The target was a surface-adhesin E family protein from the Acinetobacter calcoaceticus/baumannii complex.

Target sequence: MNMKFKLLFLLTLTIFINQSIFANMKVLMHSDEKQDTHVLKNTITQVKSNIKRYWLETRYKEDVEYQNTIVYKKGQYTKELYESNCQQNTYKNLVRIVYNEDNTVQDSFTRTDKEIVVKHVVPESNGEEVQNYVCKN

Starting minibinder sequence: SMKEKTKSIIEEIKEAMSDDESGAETYIELIKKLLEIAKDNPEYKSDLKSALEIAEVIEDLGDEESDESEEEIAEALSDLRQALFVIKKKYVDN

Here is the predicted structure of the unmutated complex.
Amino acid sequence: MNMKFKLLFLLTLTIFINQSIFANMKVLMHSDEKQDTHVLKNTITQVKSNIKRYWLETRYKEDVEYQNTIVYKKGQYTKELYESNCQQNTYKNLVRIVYNEDNTVQDSFTRTDKEIVVKHVVPESNGEEVQNYVCKN
Amino acid sequence: SMKEKTKSIIEEIKEAMSDDESGAETYIELIKKLLEIAKDNPEYKSDLKSALEIAEVIEDLGDEESDESEEEIAEALSDLRQALFVIKKKYVDN
């Protein structure tokens, strides 16, 4: 086995190992017939005392309609950046990126400070599960 | 094309929404440009008029300059961004 073949084999092996590591680093928060939502565990950071910043990934298993328009197609997914205040039990969405199934970006938007909405966690919601997880980790 | 012009103007609105120096009068002006593009499409015009109404609420709230209006402005900006997202899906992406 020559040097180039050994290097290619090692490169492919590291790709497989990294894919397994990525699977272990996503934590399932919600799953139903329409969608799966994961926290990207390695993205959880403490920005300030009691303030956590993290990415959520939602993958759509069927078309999602809003106002009679398909806004997400089956196989698309989003990554969303949130900040949670673990003391006040609030959260806010900062960024949404929409990906096609082939991993290309379809759309993205970043909220400015003037457009950020602070929301309180609703008890017994999927949002509460996410909040409790990120605030404990 | 209508799709490319729509996409371009929506991006201009998104940029204006991110610019602290831009106000609702800019959003209103750009949505009116979209209305001219949509002049022969009643459904497109109707969707744009709904977005225009949100932009006009933002303008009215900006004149009040209170802590309570700041939260209402943030919610209206979020609503405008969502409306533009749906319009783009309907008339550009689909």

All structures and outcomes described here were computed by a predictive model, and none was confirmed by experiment.

Design 1 introduced p.Phe85Glu in the binder's helix 4 and p.Asn94Leu at its C-terminus. It scored below the parent sequence, meaning the best design so far, here the starting one. An aromatic ring became an acid and a polar amide became a hydrophobe, but neither binder could be placed reliably on the target, so no contact explained the drop.

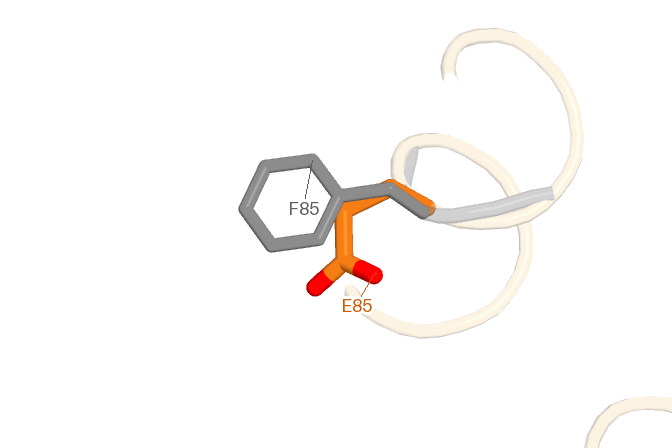
The p.Phe85Glu site, with the old side chain gray and the new one orange; target residues, blue in close-ups, were too distant to draw. These views use one predicted model apiece and draw its polar contacts as dashes; a bond that most other predictions lack is treated as absent in the text.

Design 2 paired p.Leu77Val with p.Lys90Pro, both in helix 4, and was a poorer predicted binder than the parent sequence. Its placement remained uncertain. Valine favors helices less than leucine does, and proline lacks the amide hydrogen that a helical backbone uses, so the helix itself may have suffered.

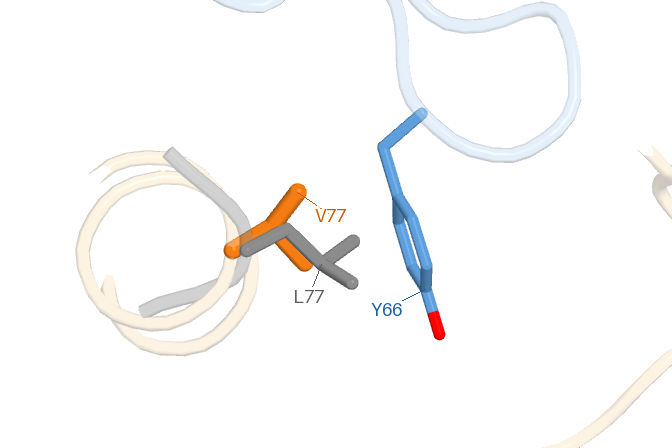
The p.Leu77Val substitution beside target Tyr66.

With p.Ala74Arg and p.Phe85Leu, design 3 was less likely to bind, by the model, than the parent sequence. Helix 4 gained a long cationic side chain and traded an aromatic ring for a smaller aliphatic group. No dependable complex emerged to show which change mattered.

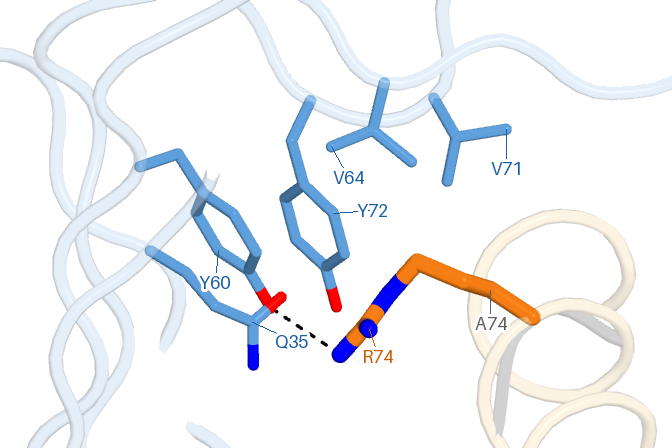
The p.Ala74Arg substitution with target Gln35, Tyr60, Val64, Val71 and Tyr72.

Design 4 carried p.Arg81Val and p.Lys88Leu and scored below the parent sequence. Both substitutions exchanged a positive charge on helix 4 for a nonpolar group. The added hydrophobic surface did not settle the binder on a site, leaving no contacts to interpret.

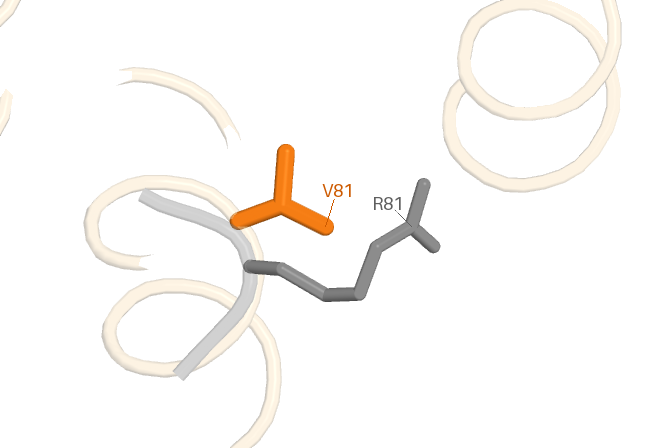
The p.Arg81Val site, with no target residue near enough to draw.

Design 5 combined p.Tyr27Phe in helix 2 with p.Lys89Pro in helix 4, giving a poorer predicted binder than the parent sequence. The first removed only a hydroxyl, whereas the second could have distorted the last turns of the helix. With the binding mode unresolved, this stayed a conjecture.

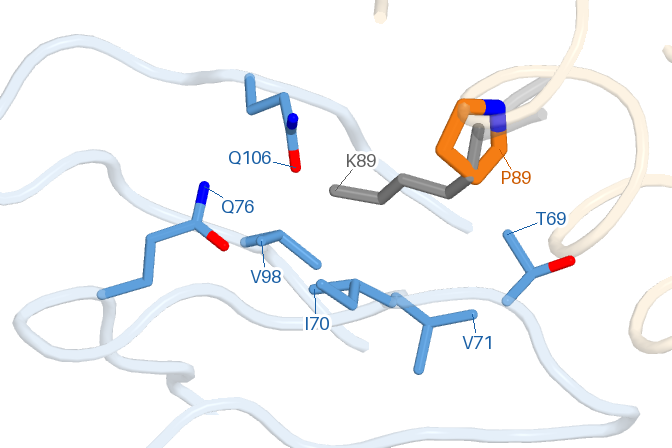
The p.Lys89Pro substitution near target Thr69, Ile70, Val71 and Gln106.

In design 6, helix 4 received p.Leu77Ile and p.Arg81Leu, and the result scored below the parent sequence. One change moved a side-chain branch closer to the backbone, and the other removed a charge one turn away. The predicted arrangement was too uncertain to explain the loss, and the starting sequence remained the parent.

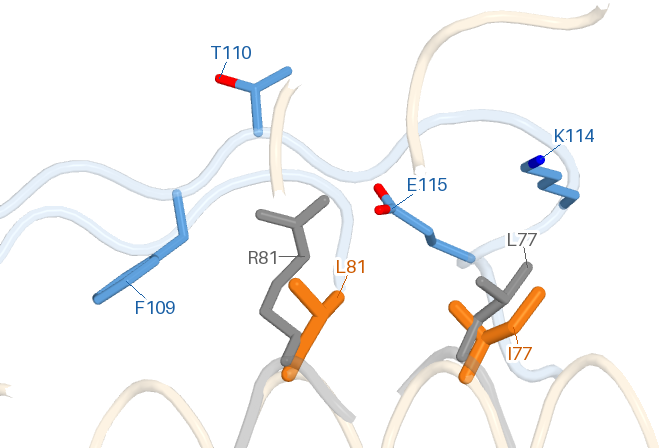
The p.Arg81Leu and p.Leu77Ile substitutions with target Phe109, Thr110, Lys114 and Glu115.

Design 7 introduced p.Glu53Lys in helix 3 and p.Gln82Glu in helix 4. It scored far above the parent sequence, and the binder now took a well-defined position, with helix 4 against the target. Binder Glu82 formed salt bridges with target Arg96 and Arg111, which a neutral glutamine could not have made, while binder Lys53 had no consistent partner. Matching an acid to this basic patch was the likelier cause, although the substitutions were not tested separately. Both were carried forward.

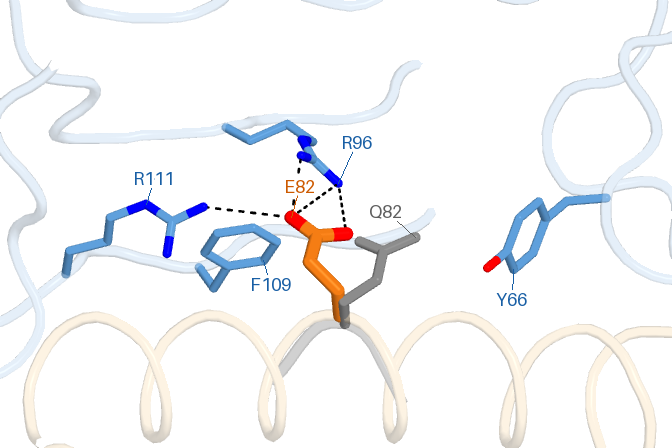
The p.Gln82Glu substitution among target Tyr66, Arg96, Phe109 and Arg111.

Design 8, with p.Glu75Gln and p.Lys90Pro in helix 4, was far less likely to bind, by the model, than the new parent sequence. Binder Glu75 had rested against target Val117, and binder Lys90 against target Thr69. Afterwards the complex was no longer well defined. Proline at position 90 had also accompanied the drop in design 2, consistent with helix disruption, though the lost charge at 75 may have contributed.

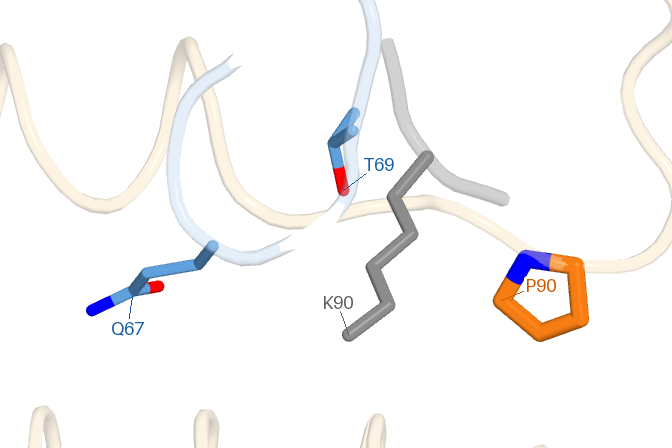
The p.Lys90Pro substitution beside target Gln67 and Thr69.

Design 9 joined the loop substitution p.Asp20Trp to p.Ser78Met in helix 4 and was a far poorer predicted binder than the parent sequence. Binder Asp20 had only grazed target Lys114, but binder Ser78 had hydrogen-bonded to target Arg111. Methionine is a poor substitute for a hydroxyl in such a bond, which may explain why the model lost the binding mode. The bulky tryptophan could not be ruled out.

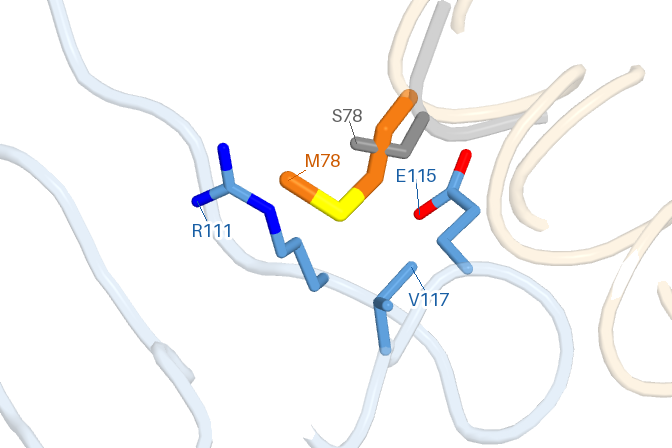
The p.Ser78Met substitution with target Arg111, Glu115 and Val117.

Design 10 carried p.Asp19Leu in the same loop and p.Lys88Arg in helix 4. It scored about level with the parent sequence. Binder residue 19 kept its backbone hydrogen bond to target Lys114. Binder Arg88 preserved the lysine's salt bridge to target Asp107, packed against that residue and hydrogen-bonded to the backbone of target Gln106. Elsewhere, binder Val86 and Asp93 gained packing while binder Arg81 lost it. Either positive residue seemed adequate at 88, and neither substitution was kept.

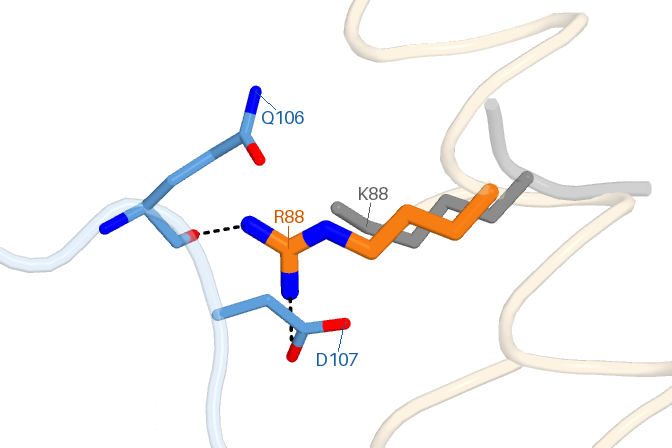
The p.Lys88Arg substitution beside target Gln106 and Asp107.

Design 11 combined p.Ala16Met in helix 1, p.Ser22Pro in the following loop, and p.Ala74Arg and p.Glu82Ile in helix 4. It scored far below the parent sequence and had no reliable placement. Binder Ala16 and Ser22 had made only marginal contact with target Lys114, and binder Ala74 had sat against target Glu115. Isoleucine at 82 could not maintain the salt bridges to target Arg96 and Arg111, a plausible cause, though crowding by arginine at 74 was another.

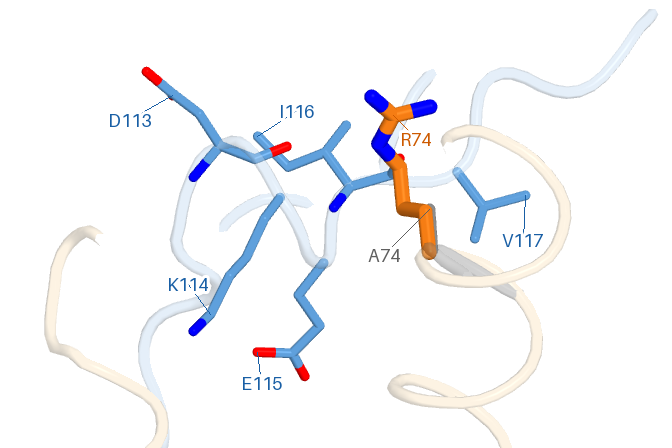
The p.Ala74Arg substitution along the target stretch from Asp113 to Val117.

The substitutions p.Asp20His and p.Ala74Ile made design 12 far less likely to bind, by the model, than the parent sequence. Its position on the target became uncertain. Because binder Asp20 had scarcely reached target Lys114, suspicion fell more on position 74, where a branched isoleucine may not have fitted the space alanine occupied against target Glu115.

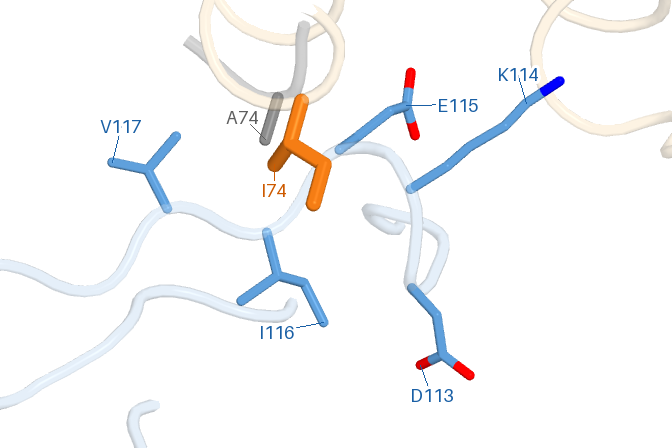
The p.Ala74Ile substitution near target Lys114, Glu115, Ile116 and Val117.

Design 13 changed helix 4 and the terminus through p.Leu77Glu, p.Phe85Tyr, p.Asp93Glu and p.Asn94Pro. A far poorer predicted binder than the parent sequence resulted, with no settled binding mode. Binder Leu77 had packed against target Lys114 and Glu115, so an acid there risked repulsion from the latter. Binder Phe85 had lain against target Tyr72 and Val98, where an added hydroxyl might be costly to bury. Binder Asn94 had hydrogen-bonded to the backbone of target Ile70, while binder Asp93 had merely brushed target Gln106. These effects could not be separated.

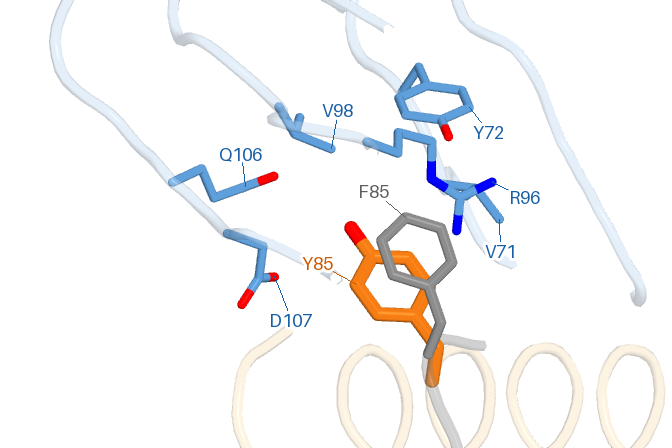
The p.Phe85Tyr substitution among target Val71, Tyr72, Val98 and Asp107.

Design 14 placed p.Asp19Tyr and p.Ser22Glu in the loop after helix 1 and was about as likely to bind, by the model, as the parent sequence. The backbone hydrogen bond to target Lys114 passed from binder residue 19 to residue 22, and binder Val86 gained contact with target Thr69. This edge of the interface appeared tolerant of different side chains. Neither substitution was retained.

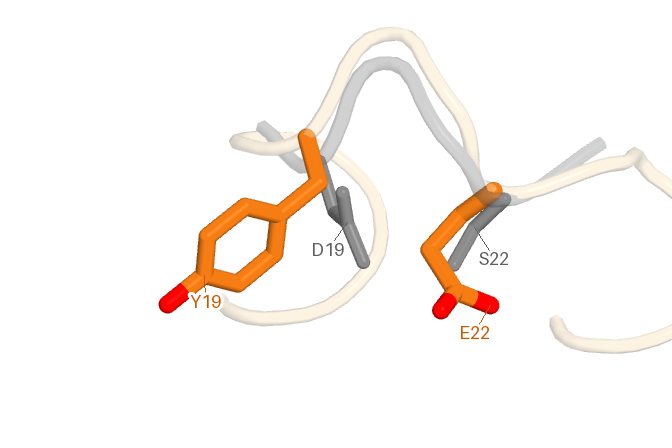
The p.Asp19Tyr and p.Ser22Glu sites, with no target residue near enough to draw.

Design 15 carried p.Ala74Ser and p.Lys89Asn in helix 4 and was a better predicted binder than the parent sequence. Binder Ser74, still small, exchanged alanine's packing against target Glu115 for a hydrogen bond to the backbone of target Lys114. Binder Asn89 stayed against target Val71 but gave up the lysine's hydrogen bonds to that residue's backbone and to target Gln106. Meanwhile, binder Phe85, Val86 and Asp93 gained packing against target Val71, Thr69 and Gln106, respectively. The shorter residue at 89 may have let the helix sit closer. Both substitutions were carried forward.

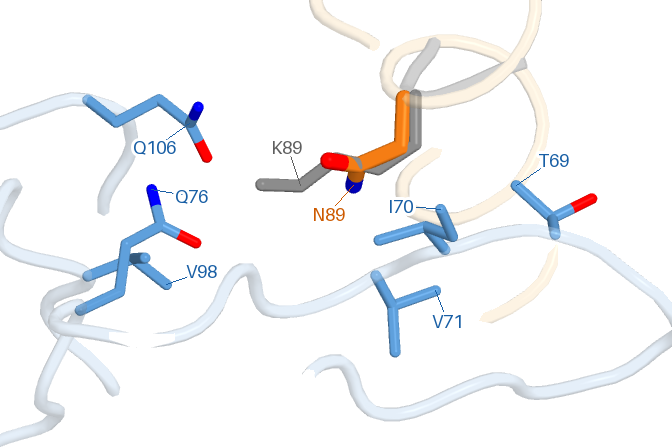
The p.Lys89Asn substitution near target Thr69, Ile70, Val71 and Gln106.

Design 16, bearing p.Leu77Val and p.Phe85Ala, scored far below the updated parent sequence. Binder Leu77 had covered target Lys114 and Glu115, and the ring of binder Phe85 had spanned target Val71, Tyr72 and Val98. Shrinking both side chains probably removed much of the buried surface holding helix 4 in place, and the model no longer positioned the binder reliably.

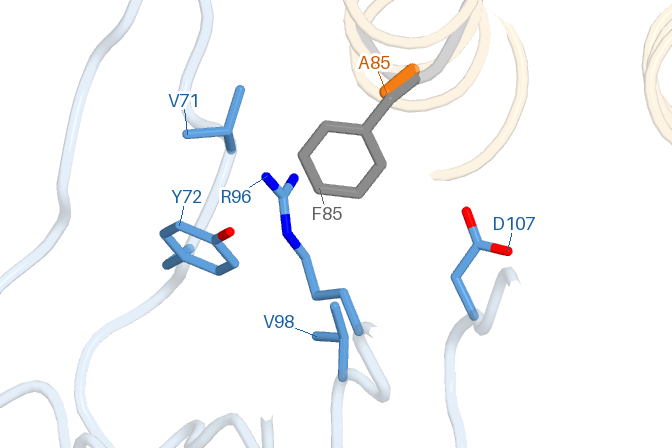
The p.Phe85Ala substitution with target Val71, Tyr72, Arg96, Val98 and Asp107.

Design 17 brought p.Ser69Ala, p.Ser74Ala, p.Ser78Asn and p.Asp93Leu into helix 4. It was more likely to bind, by the model, than the parent sequence. Binder Asn78 kept serine's hydrogen bond to target Arg111 and added one to the backbone of target Glu115, as suits an amide that can both accept and donate. Binder Leu93 still packed against target Gln106 but no longer put a negative charge near target Asp107. The restored binder Ala74 returned to packing against target Glu115, and binder residue 69 had no regular partner before or after. Binder Glu82 lost its salt bridge to target Arg111. The extra hydrogen bond and the relieved repulsion were plausible sources of the gain, and all four substitutions were kept.

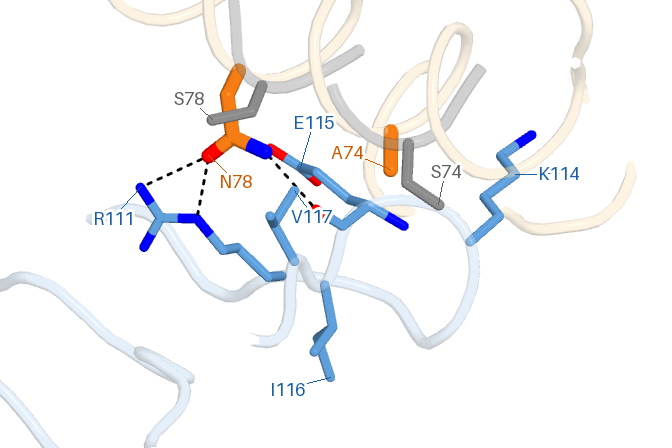
The p.Ser74Ala and p.Ser78Asn substitutions with target Arg111, Lys114, Glu115 and Val117.

Design 18 paired p.Ala55Val in helix 3 with p.Asn89Ala in helix 4 and scored much the same as the parent sequence. Binder residue 55 made no lasting target contact in either form. Alanine at 89 touched target Val71 as asparagine had, suggesting that the amide was dispensable. The parent sequence stayed unchanged.

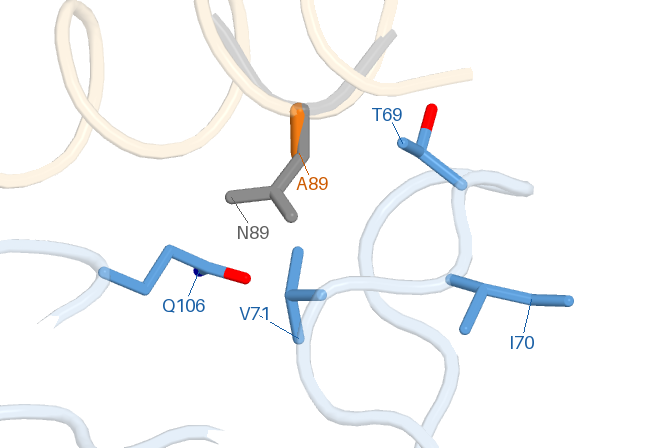
The p.Asn89Ala substitution beside target Thr69, Ile70, Val71 and Gln106.

Design 19 introduced p.Met17Asp in helix 1 and p.Val86Ala in helix 4 and was a poorer predicted binder than the parent sequence. Binder Met17 had lightly touched target Thr112, Lys114 and Glu115, whereas aspartate set a like charge beside that glutamate. Binder Ala86 kept valine's contact with target Tyr66 but lost the one with target Thr69. Although binder Glu82 gained packing against target Tyr66, binder Arg81 stopped packing against target Glu115 and lay near the target's similarly charged Arg111. Binder Phe85 lost contact with target Val98, and binder Asn94 its hydrogen bond to target Ile70. Repulsion, reduced packing or both may have shifted the helix.

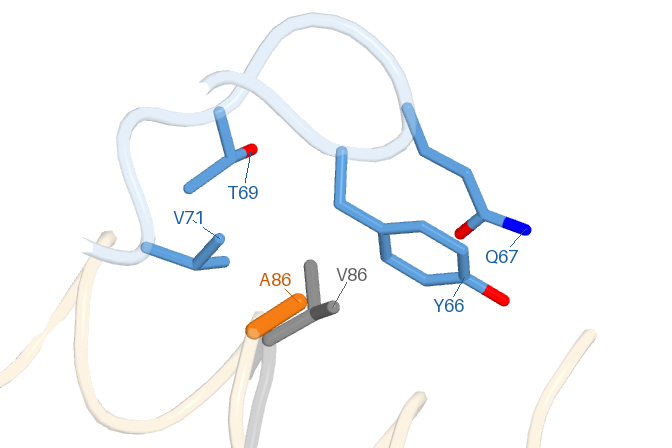
The p.Val86Ala substitution among target Tyr66, Gln67, Thr69 and Val71.

Design 17 was the best overall, scoring far above the start with a confidently predicted interface. Its net substitutions were p.Glu53Lys, p.Ser69Ala, p.Ser78Asn, p.Gln82Glu, p.Lys89Asn and p.Asp93Leu.

Final sequence: SMKEKTKSIIEEIKEAMSDDESGAETYIELIKKLLEIAKDNPEYKSDLKSALKIAEVIEDLGDEESDEAEEEIAEALNDLREALFVIKNKYVLN

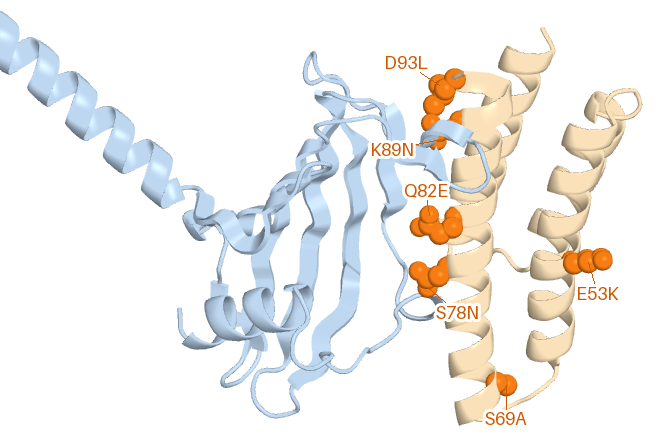
The whole final complex, with the target pale blue, the binder pale orange and side chains differing from the start as orange spheres.

The predictions favored a binder whose helix 4 matched the target's mixed charges: an acid at 82 facing target Arg96, and basic residues at 81 and 88 facing target Glu115 and Asp107. Binder Lys14, from helix 1, also paired with target Asp107. Between these charges they favored substantial nonpolar side chains, with leucine at 77 against target Lys114 and Glu115, phenylalanine at 85 over target Val71, Tyr72 and Val98, and valine at 86 against target Tyr66 and Thr69. The higher-scoring designs had alanine or serine at 74, a hydrogen-bonding residue such as asparagine at 78 and a short side chain at 89, and the best had an uncharged residue at 93.

Because substitutions always came in groups, each preference remained an inference. With that caveat, the predictions argued against bulk at 74, proline in helix 4, smaller hydrophobes at 77, 85 and 86, nonpolar residues at 78 or 82, and additional acids beside target Glu115 or Asp107.